Client: PemK, a growth inhibitor from Pseudomonadota, offers a surface where greasy side chains lie among amides, charges and exposed loop backbone. How does a nanobody cover the nonpolar parts while giving the polar groups partners?

The target is: MTVRGDLVTVSLQGDYGKPRPALIIQSNLLAELESVIVCPITSELRNALFRITIEPDLSNGLQALSQVMADKIATIPRAKIGKTFGRIDDERMRAVERALVLVTGIA

The starting nanobody is: QVQLQESGGGLVQPGGSLRLSCAASGSTISTNSVGWYRQAPGKQREPVAISFTGGTTNYAEPVKGRFTISRDNAQNKVYLQMNSLKPEDTAVYYCWLRDGPDFSDSWGQGTQVTVSS

Predicted structure:
Amino acid sequence: MTVRGDLVTVSLQGDYGKPRPALIIQSNLLAELESVIVCPITSELRNALFRITIEPDLSNGLQALSQVMADKIATIPRAKIGKTFGRIDDERMRAVERALVLVTGIA
Amino acid sequence: QVQLQESGGGLVQPGGSLRLSCAASGSTISTNSVGWYRQAPGKQREPVAISFTGGTTNYAEPVKGRFTISRDNAQNKVYLQMNSLKPEDTAVYYCWLRDGPDFSDSWGQGTQVTVSS
């Protein structure tokens, strides 16, 4: 079962892609669905709109300074989620949520 | 295939020191997160000290100021200097490596540390 705020590995491109870290943003009310909504995470840092920077620590399990890409929302099959390796802290999750509101135009 | 071999564990009196060593083969530690976990009897394995690929280090709260993680990239080894040891530090200590690209974990067999009078 995935939980909103979990950091997971996802397989996005069959033989071409390595597993990539991603943030679960799907509502826990939808935990029974066979698909999961995520934001990808990258260590290729940029001054880009809607990127939330996270420093690695023991709780989040990230390996280097990373960014959540709130503008790259993806829906993936649950079967493509590999391991859960950590959780985002509440302050950073709030920042992601604010970015998602803006990216989706909800105001 | 990544293989990790711990050494340096043993029996020590409270207040004493030990230095754990972990030799890695099959992967280069310089490009991966490496560290130490421990497991006391009847408890879950918990992180102790992690050295992340970007140079950041993190320590579990009970060991801050007493334990120091370090790397020797040339010898492909990681160390844990444990000072001011307490009975609650008694556990099996495991070397850990997480592959940077795919988050695959590799574990050593463990080395026992016992802190007792």

Consultant: We can judge that swap by swap. Every structure and outcome here comes from computation, with no binding measured in the laboratory. Numbering runs sequentially along each chain, without an antibody scheme.

Client: The starting nanobody is our working design. What about Tyr59Val in CDR2, where the tyrosine only grazes the target's Leu58?

Consultant: It is predicted to be tolerated, with no real gain, so tyrosine stays. Valine grazes Leu58 too, suggesting that the ring contributes little here.

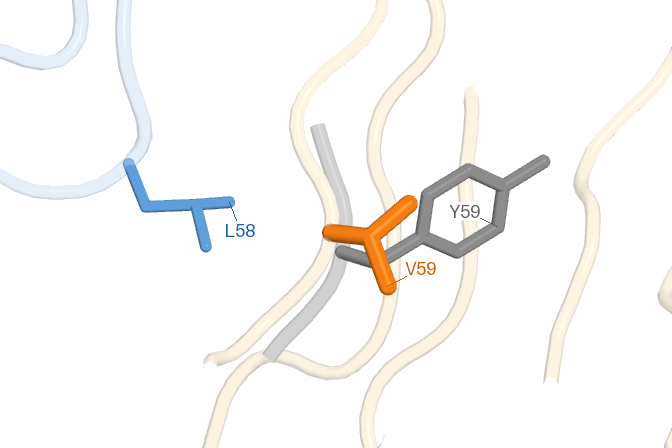
Tyr59Val beside the target's Leu58, with the old side chain gray, the new one orange and target residues blue. These views use one predicted model apiece and draw its polar contacts as dashes; the description keeps to bonds found in a majority of the models.

Client: In CDR3, Asp102 rests against the target's Pro19. What does Asp102Ser do?

Consultant: The prediction is again neutral, and the swap is not kept. Serine only brushes the target's Thr9 and Pro19, while the binder's Asp105 gains a salt bridge to the target's Lys83, which the binder's Arg98 also approaches. These changes may offset each other.

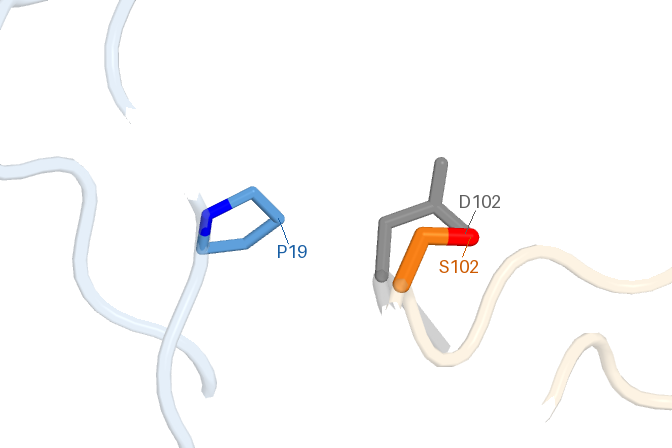
Asp102Ser with the target's Pro19.

Client: And Asp102Gly, removing the side chain that meets Pro19?

Consultant: That is predicted to be tolerated, without displacing the working design. The binder shifts, glycine skims the target's Asp90, and the binder's Gly100 loses its backbone hydrogen bond to the target's Gln63. The aspartate seems dispensable.

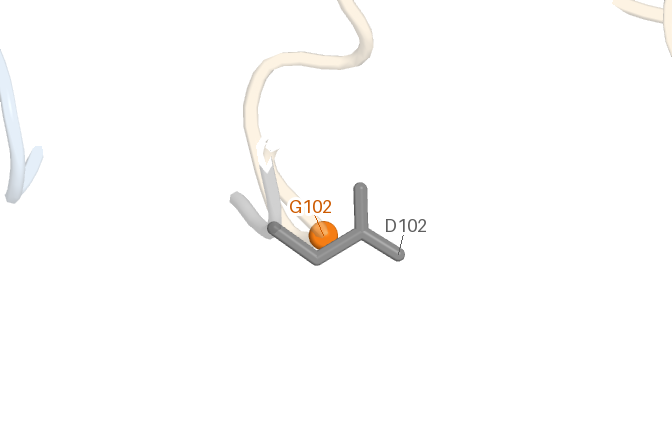
Asp102Gly, with the old binder laid onto the new pose.

Client: Phe103 in CDR3 lies against the target's Thr9, Pro21, Gln63 and Phe85, and its backbone hydrogen-bonds to Lys83. How does Phe103Pro fare?

Consultant: The swap is predicted to be damaging. No reliable binding arrangement emerges. Proline lacks both the broad ring and a backbone NH, and it constrains the loop; any of these could matter.

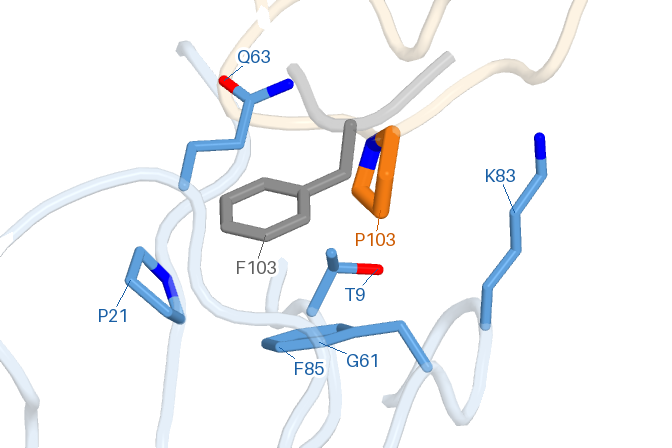
Phe103Pro among the target's Thr9, Pro21, Gln63 and Phe85.

Client: Gly54 in CDR2 makes only glancing contact with the target's Gln63. What about Gly54Ile?

Consultant: Severely damaging, by prediction, and the binder's placement becomes uncertain. A branched side chain may crowd the target, or the loop may need backbone angles that glycine adopts most easily.

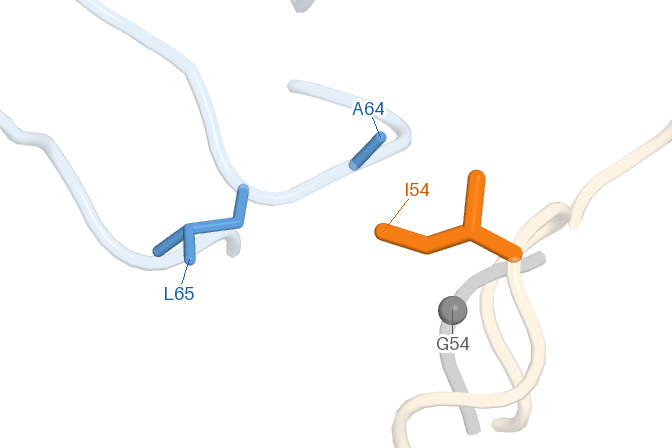
Gly54Ile near the target's Ala64 and Leu65.

Client: Arg98 in CDR3 hydrogen-bonds to the backbone of the target's Gly61 and leans on Gln63. What happens with Arg98Leu?

Consultant: This mutant is predicted to be very damaging, with no dependable docking. Leucine offers hydrocarbon but cannot donate a side-chain hydrogen bond, which probably matters facing exposed backbone.

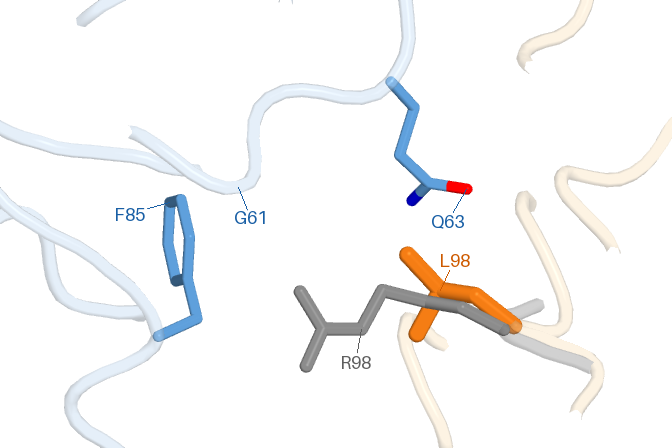
Arg98Leu laid onto the earlier pose, with the target's Gly61, Gln63 and Phe85.

Client: Pro101 in CDR3 sits against the target's Lys18. What about Pro101Arg?

Consultant: It is predicted to be advantageous, and this mutant becomes the working design. Arginine itself hardly touches the target, just brushing Pro19. Elsewhere, the binder's Asp105 forms a salt bridge with the target's Lys83, Arg98 nears that lysine, and Gly100 loses its bond to Gln63. Removing proline may let CDR3 settle differently, though the salt bridge also appeared with Asp102Ser and brought no gain there.

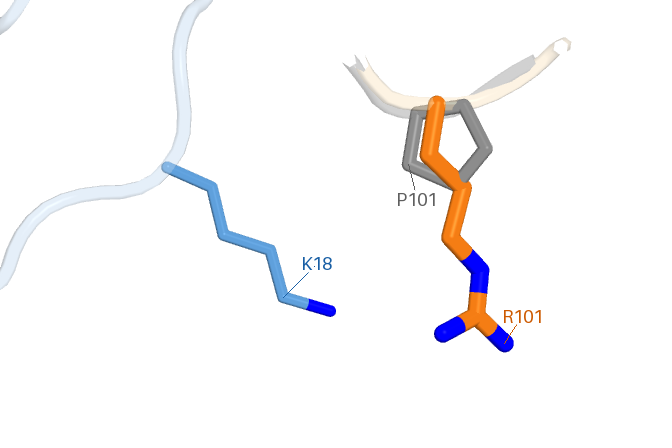
Pro101Arg with the target's Lys18.

Client: Arg98 still meets Gly61 and Gln63, but now lies near the like charge of the target's Lys83. How does Arg98Leu fare here?

Consultant: Once more it is predicted to be severely damaging. The complex has no trustworthy arrangement, so any relief from repulsion apparently fails to repay the loss of arginine's contacts.

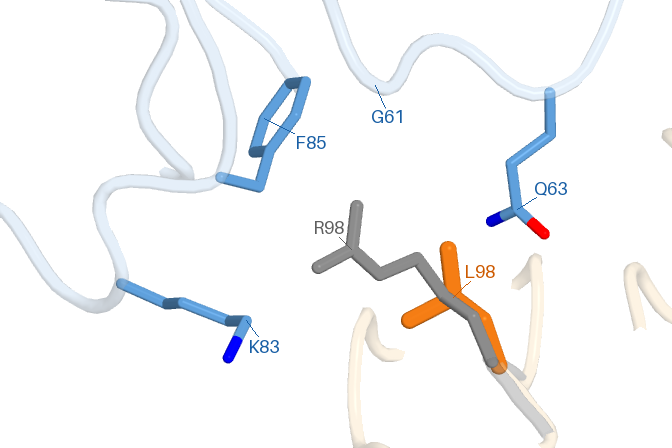
Arg98Leu laid onto the earlier pose, with the target's Gly61, Gln63, Lys83 and Phe85.

Client: What about Phe103Ser, replacing the ring that covers the target's Thr9, Pro21, Gln63 and Phe85?

Consultant: The predicted effect is highly damaging, leaving the binder without a settled position. Serine keeps a normal backbone, so the likely problem is leaving this largely nonpolar patch uncovered.

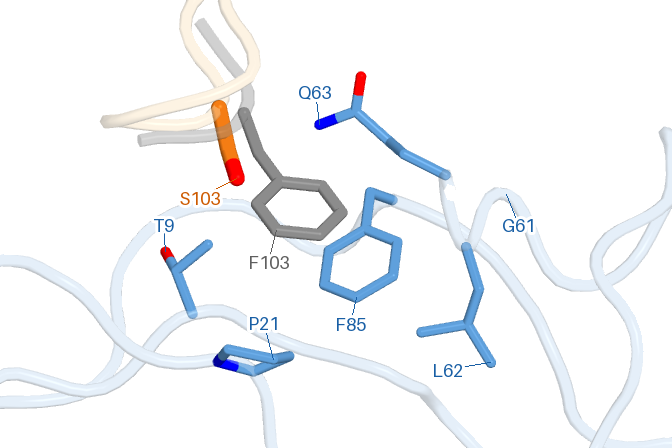
Phe103Ser laid onto the earlier pose, with the target's Thr9, Pro21, Gln63 and Phe85.

Client: Thr53 in CDR2 initially hydrogen-bonded to the target's Gln63, but only skims it in the working design. What does Thr53Arg do?

Consultant: This swap is predicted to be advantageous and joins Arg101 in the working design. Arg53 lies against Gln63 and bonds with it backbone to backbone. The binder's Ser33 gains a backbone hydrogen bond to Gln63, while its Phe52 leaves the target's Leu62. The gain plausibly comes from better seating around the glutamine, since no new salt bridge appears.

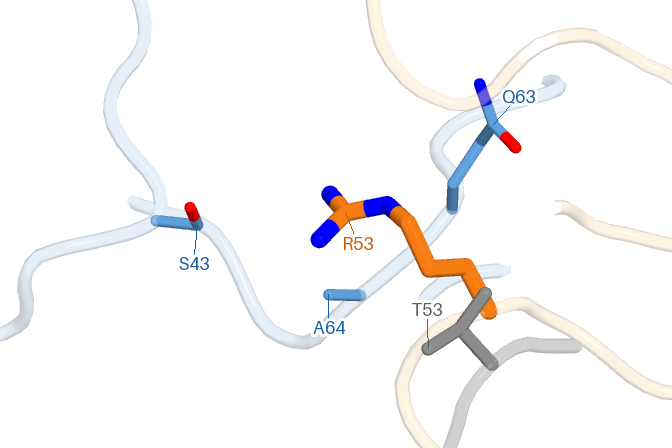
Thr53Arg with the target's Ser43, Gln63 and Ala64.

Client: Back to Arg98, bonded to the target's Gly61 and close to Gln63 and Lys83. What about Arg98Tyr?

Consultant: Tyrosine is predicted to be very damaging, and no convincing complex forms. Although its hydroxyl can donate a hydrogen bond, the rigid ring probably cannot reproduce arginine's reach and geometry.

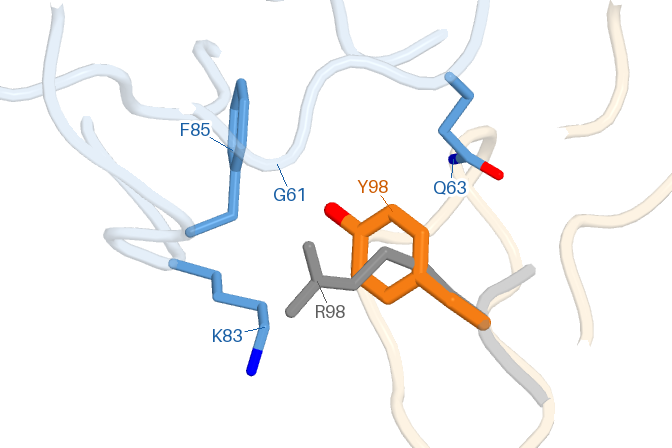
Arg98Tyr laid onto the earlier pose, with the target's Gly61, Gln63, Lys83 and Phe85.

Client: Arg101 only brushes the target's Pro19. What if Arg101Pro restores the original residue?

Consultant: The reversal is predicted to be severely damaging. Proline brushes Pro19 too, and Gly100 regains its bond to Gln63, but the binder's Asn58 loses contact with the target's Asp57 and its hydrogen bond to the Leu58 backbone. Position 101 seems to act indirectly, through how the binder sits.

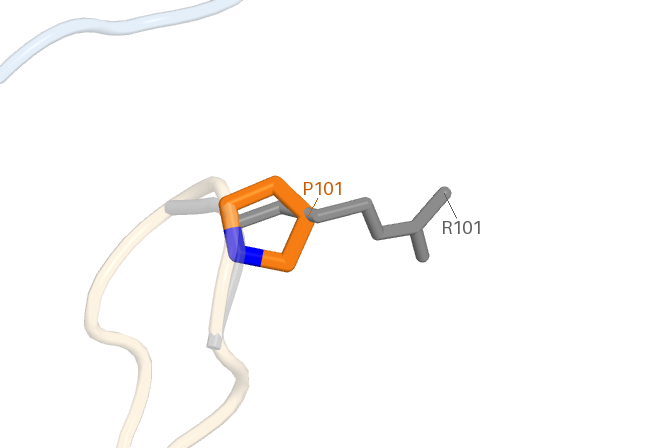
Close-up of Arg101Pro on the binder.

Client: Phe52 in CDR2 lies against the target's Pro56, Asp57 and Gln63. How does Phe52Leu do?

Consultant: It is predicted to be damaging. Leucine keeps Pro56 and Gln63 but loses Asp57, as does the binder's Asn58. The backbone bonds from the binder's Ser33 and Arg53 to Gln63 also disappear, so leucine's branched shape may unsettle its neighbors.

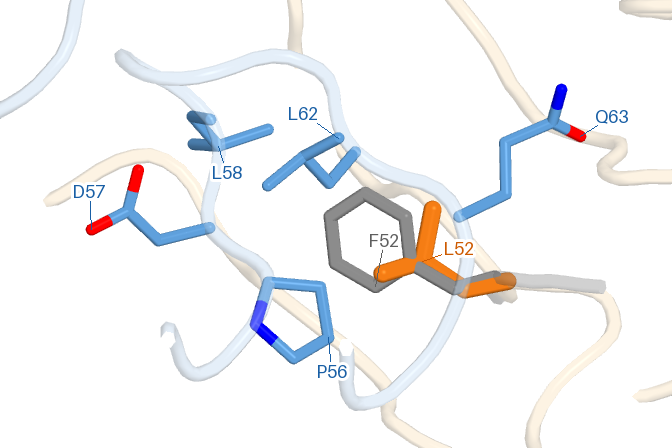
Phe52Leu with the target's Pro56, Asp57 and Gln63.

Client: Asp105 in CDR3 has the salt bridge to the target's Lys83. What about Asp105Ser?

Consultant: Predictions make this highly damaging, with no credible placement of the binder. Serine cannot supply the negative charge, which may both hold Lys83 and offset the binder's nearby Arg98.

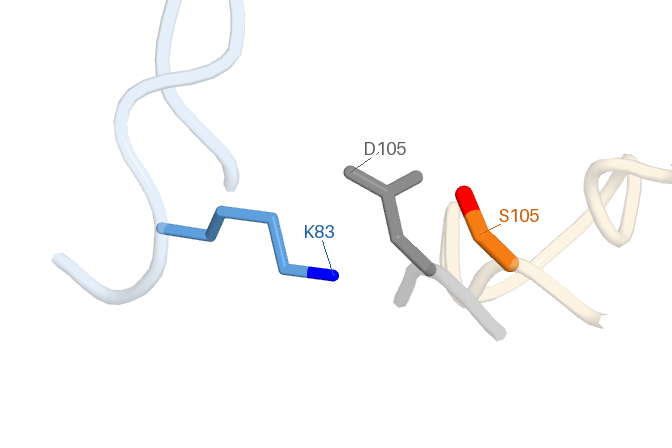
Asp105Ser with the target's Lys83.

Client: Asp102 still rests on the target's Pro19. What does Asp102Phe do?

Consultant: This mutant is predicted to be very damaging. The ring lies on Pro19, but the binder's Ser33 stops nestling against Gln63, and its Asn58 loses the Asp57 contact and Leu58 hydrogen bond. Since serine and glycine were tolerated in the starting design, bulk is the likely trouble.

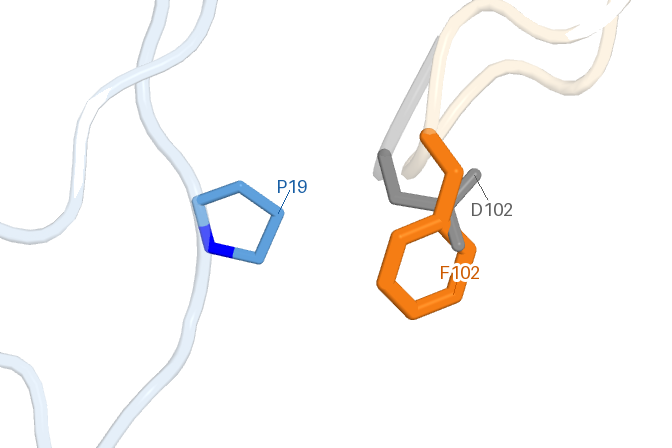
Asp102Phe with the target's Pro19.

Client: Ser33 in CDR1 touches the target's Gln63 and hydrogen-bonds to it through both backbone and side chain. And Ser33Asp?

Consultant: Severely damaging is the prediction, and the docking becomes unreliable. Aspartate is larger, charged and unable to donate as a hydroxyl does, probably a poor match for this close polar fit.

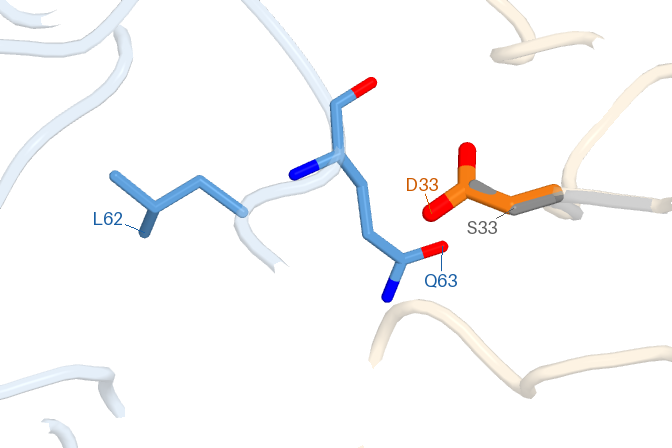
Ser33Asp laid onto the earlier pose, with the target's Leu62 and Gln63.

Client: How about Phe103Leu, another hydrophobic residue for the contacts with the target's Thr9, Pro21, Gln63 and Phe85?

Consultant: It is predicted to be highly damaging, yielding no well-defined complex. Alongside proline and serine, this suggests that the patch needs the size and flat face of an aromatic ring.

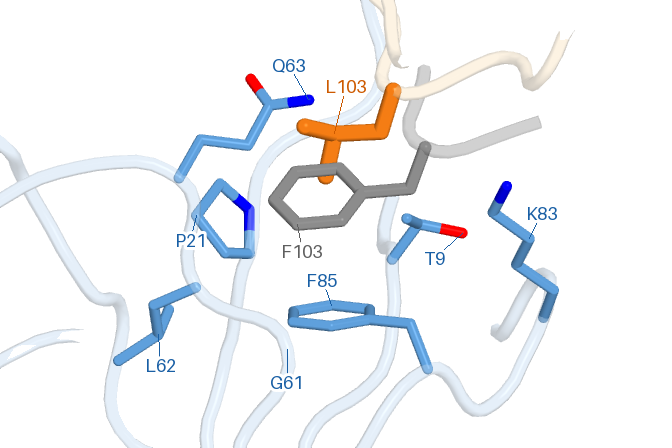
Phe103Leu among the target's Thr9, Pro21, Gln63 and Phe85.

Client: Arg53 lies along the target's Gln63 and bonds to its backbone. What about Arg53Phe?

Consultant: That swap is predicted to be damaging. Phenylalanine scarcely reaches Gln63, the binder's Ser33 fits less closely against it, and Asn58 loses its bond to the target's Leu58. A long, flexible, polar side chain appears to suit this spot better than threonine or a rigid ring.

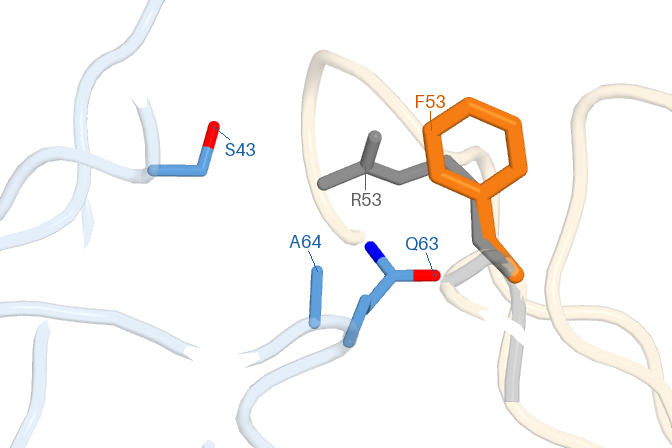
Arg53Phe with the target's Ser43, Gln63 and Ala64.

Client: Phe52 still contacts the target's Pro56, Asp57 and Gln63. What does Phe52Ser do?

Consultant: Serine is predicted to be advantageous and enters the working design. It keeps Pro56 and Gln63, though the binder's Asn58 loses its bond to the target's Leu58. Unlike leucine, it preserves the Ser33 and Arg53 backbone bonds to Gln63. In this design the binder's Gly54 also bonds to the Gln63 backbone, and Asn58 to that of Pro56. A small side chain may let CDR2 lie closer.

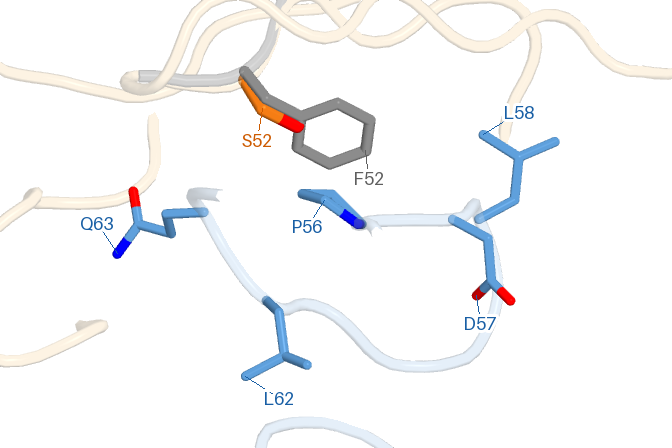
Phe52Ser with the target's Pro56, Asp57 and Gln63.

Client: Which design comes out best overall?

Consultant: The one carrying Phe52Ser, Thr53Arg and Pro101Arg. It is predicted to be far better than the start, with a confidently modelled interface.

Its sequence is: QVQLQESGGGLVQPGGSLRLSCAASGSTISTNSVGWYRQAPGKQREPVAISSRGGTTNYAEPVKGRFTISRDNAQNKVYLQMNSLKPEDTAVYYCWLRDGRDFSDSWGQGTQVTVSS

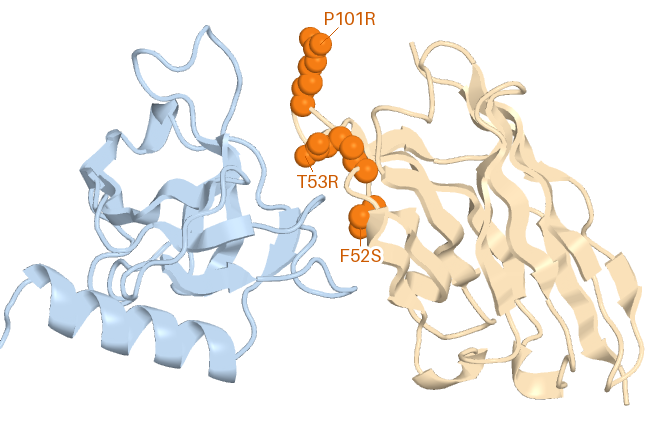
The final complex, with the target pale blue, the binder pale orange and the changed side chains as orange spheres.

Client: So what does this target want from a binder?

Consultant: The predictions favor surrounding the target's Gln63 with hydrogen bonds, from the binder's Ser33 and the backbones of Arg53, Gly54 and Asp99. They favor aromatic Phe103 over the target's Thr9, Pro21 and Phe85, Arg98 reaching the backbone of Gly61 and Phe85, and acidic Asp105 opposite Lys83. The binder's Pro47, Ile50 and Asn58 cover the target's Leu58, though no swap tests them.

On the binder, the predictions prefer small serine at 52, glycine at 54 and arginine at 53 and 101, with some latitude at 59 and for small residues at 102. They disfavor proline at 101, a carboxylate at 33, leucine at 52, bulk at 54 or 102, phenylalanine at 53, and giving up Arg98, Phe103 or Asp105.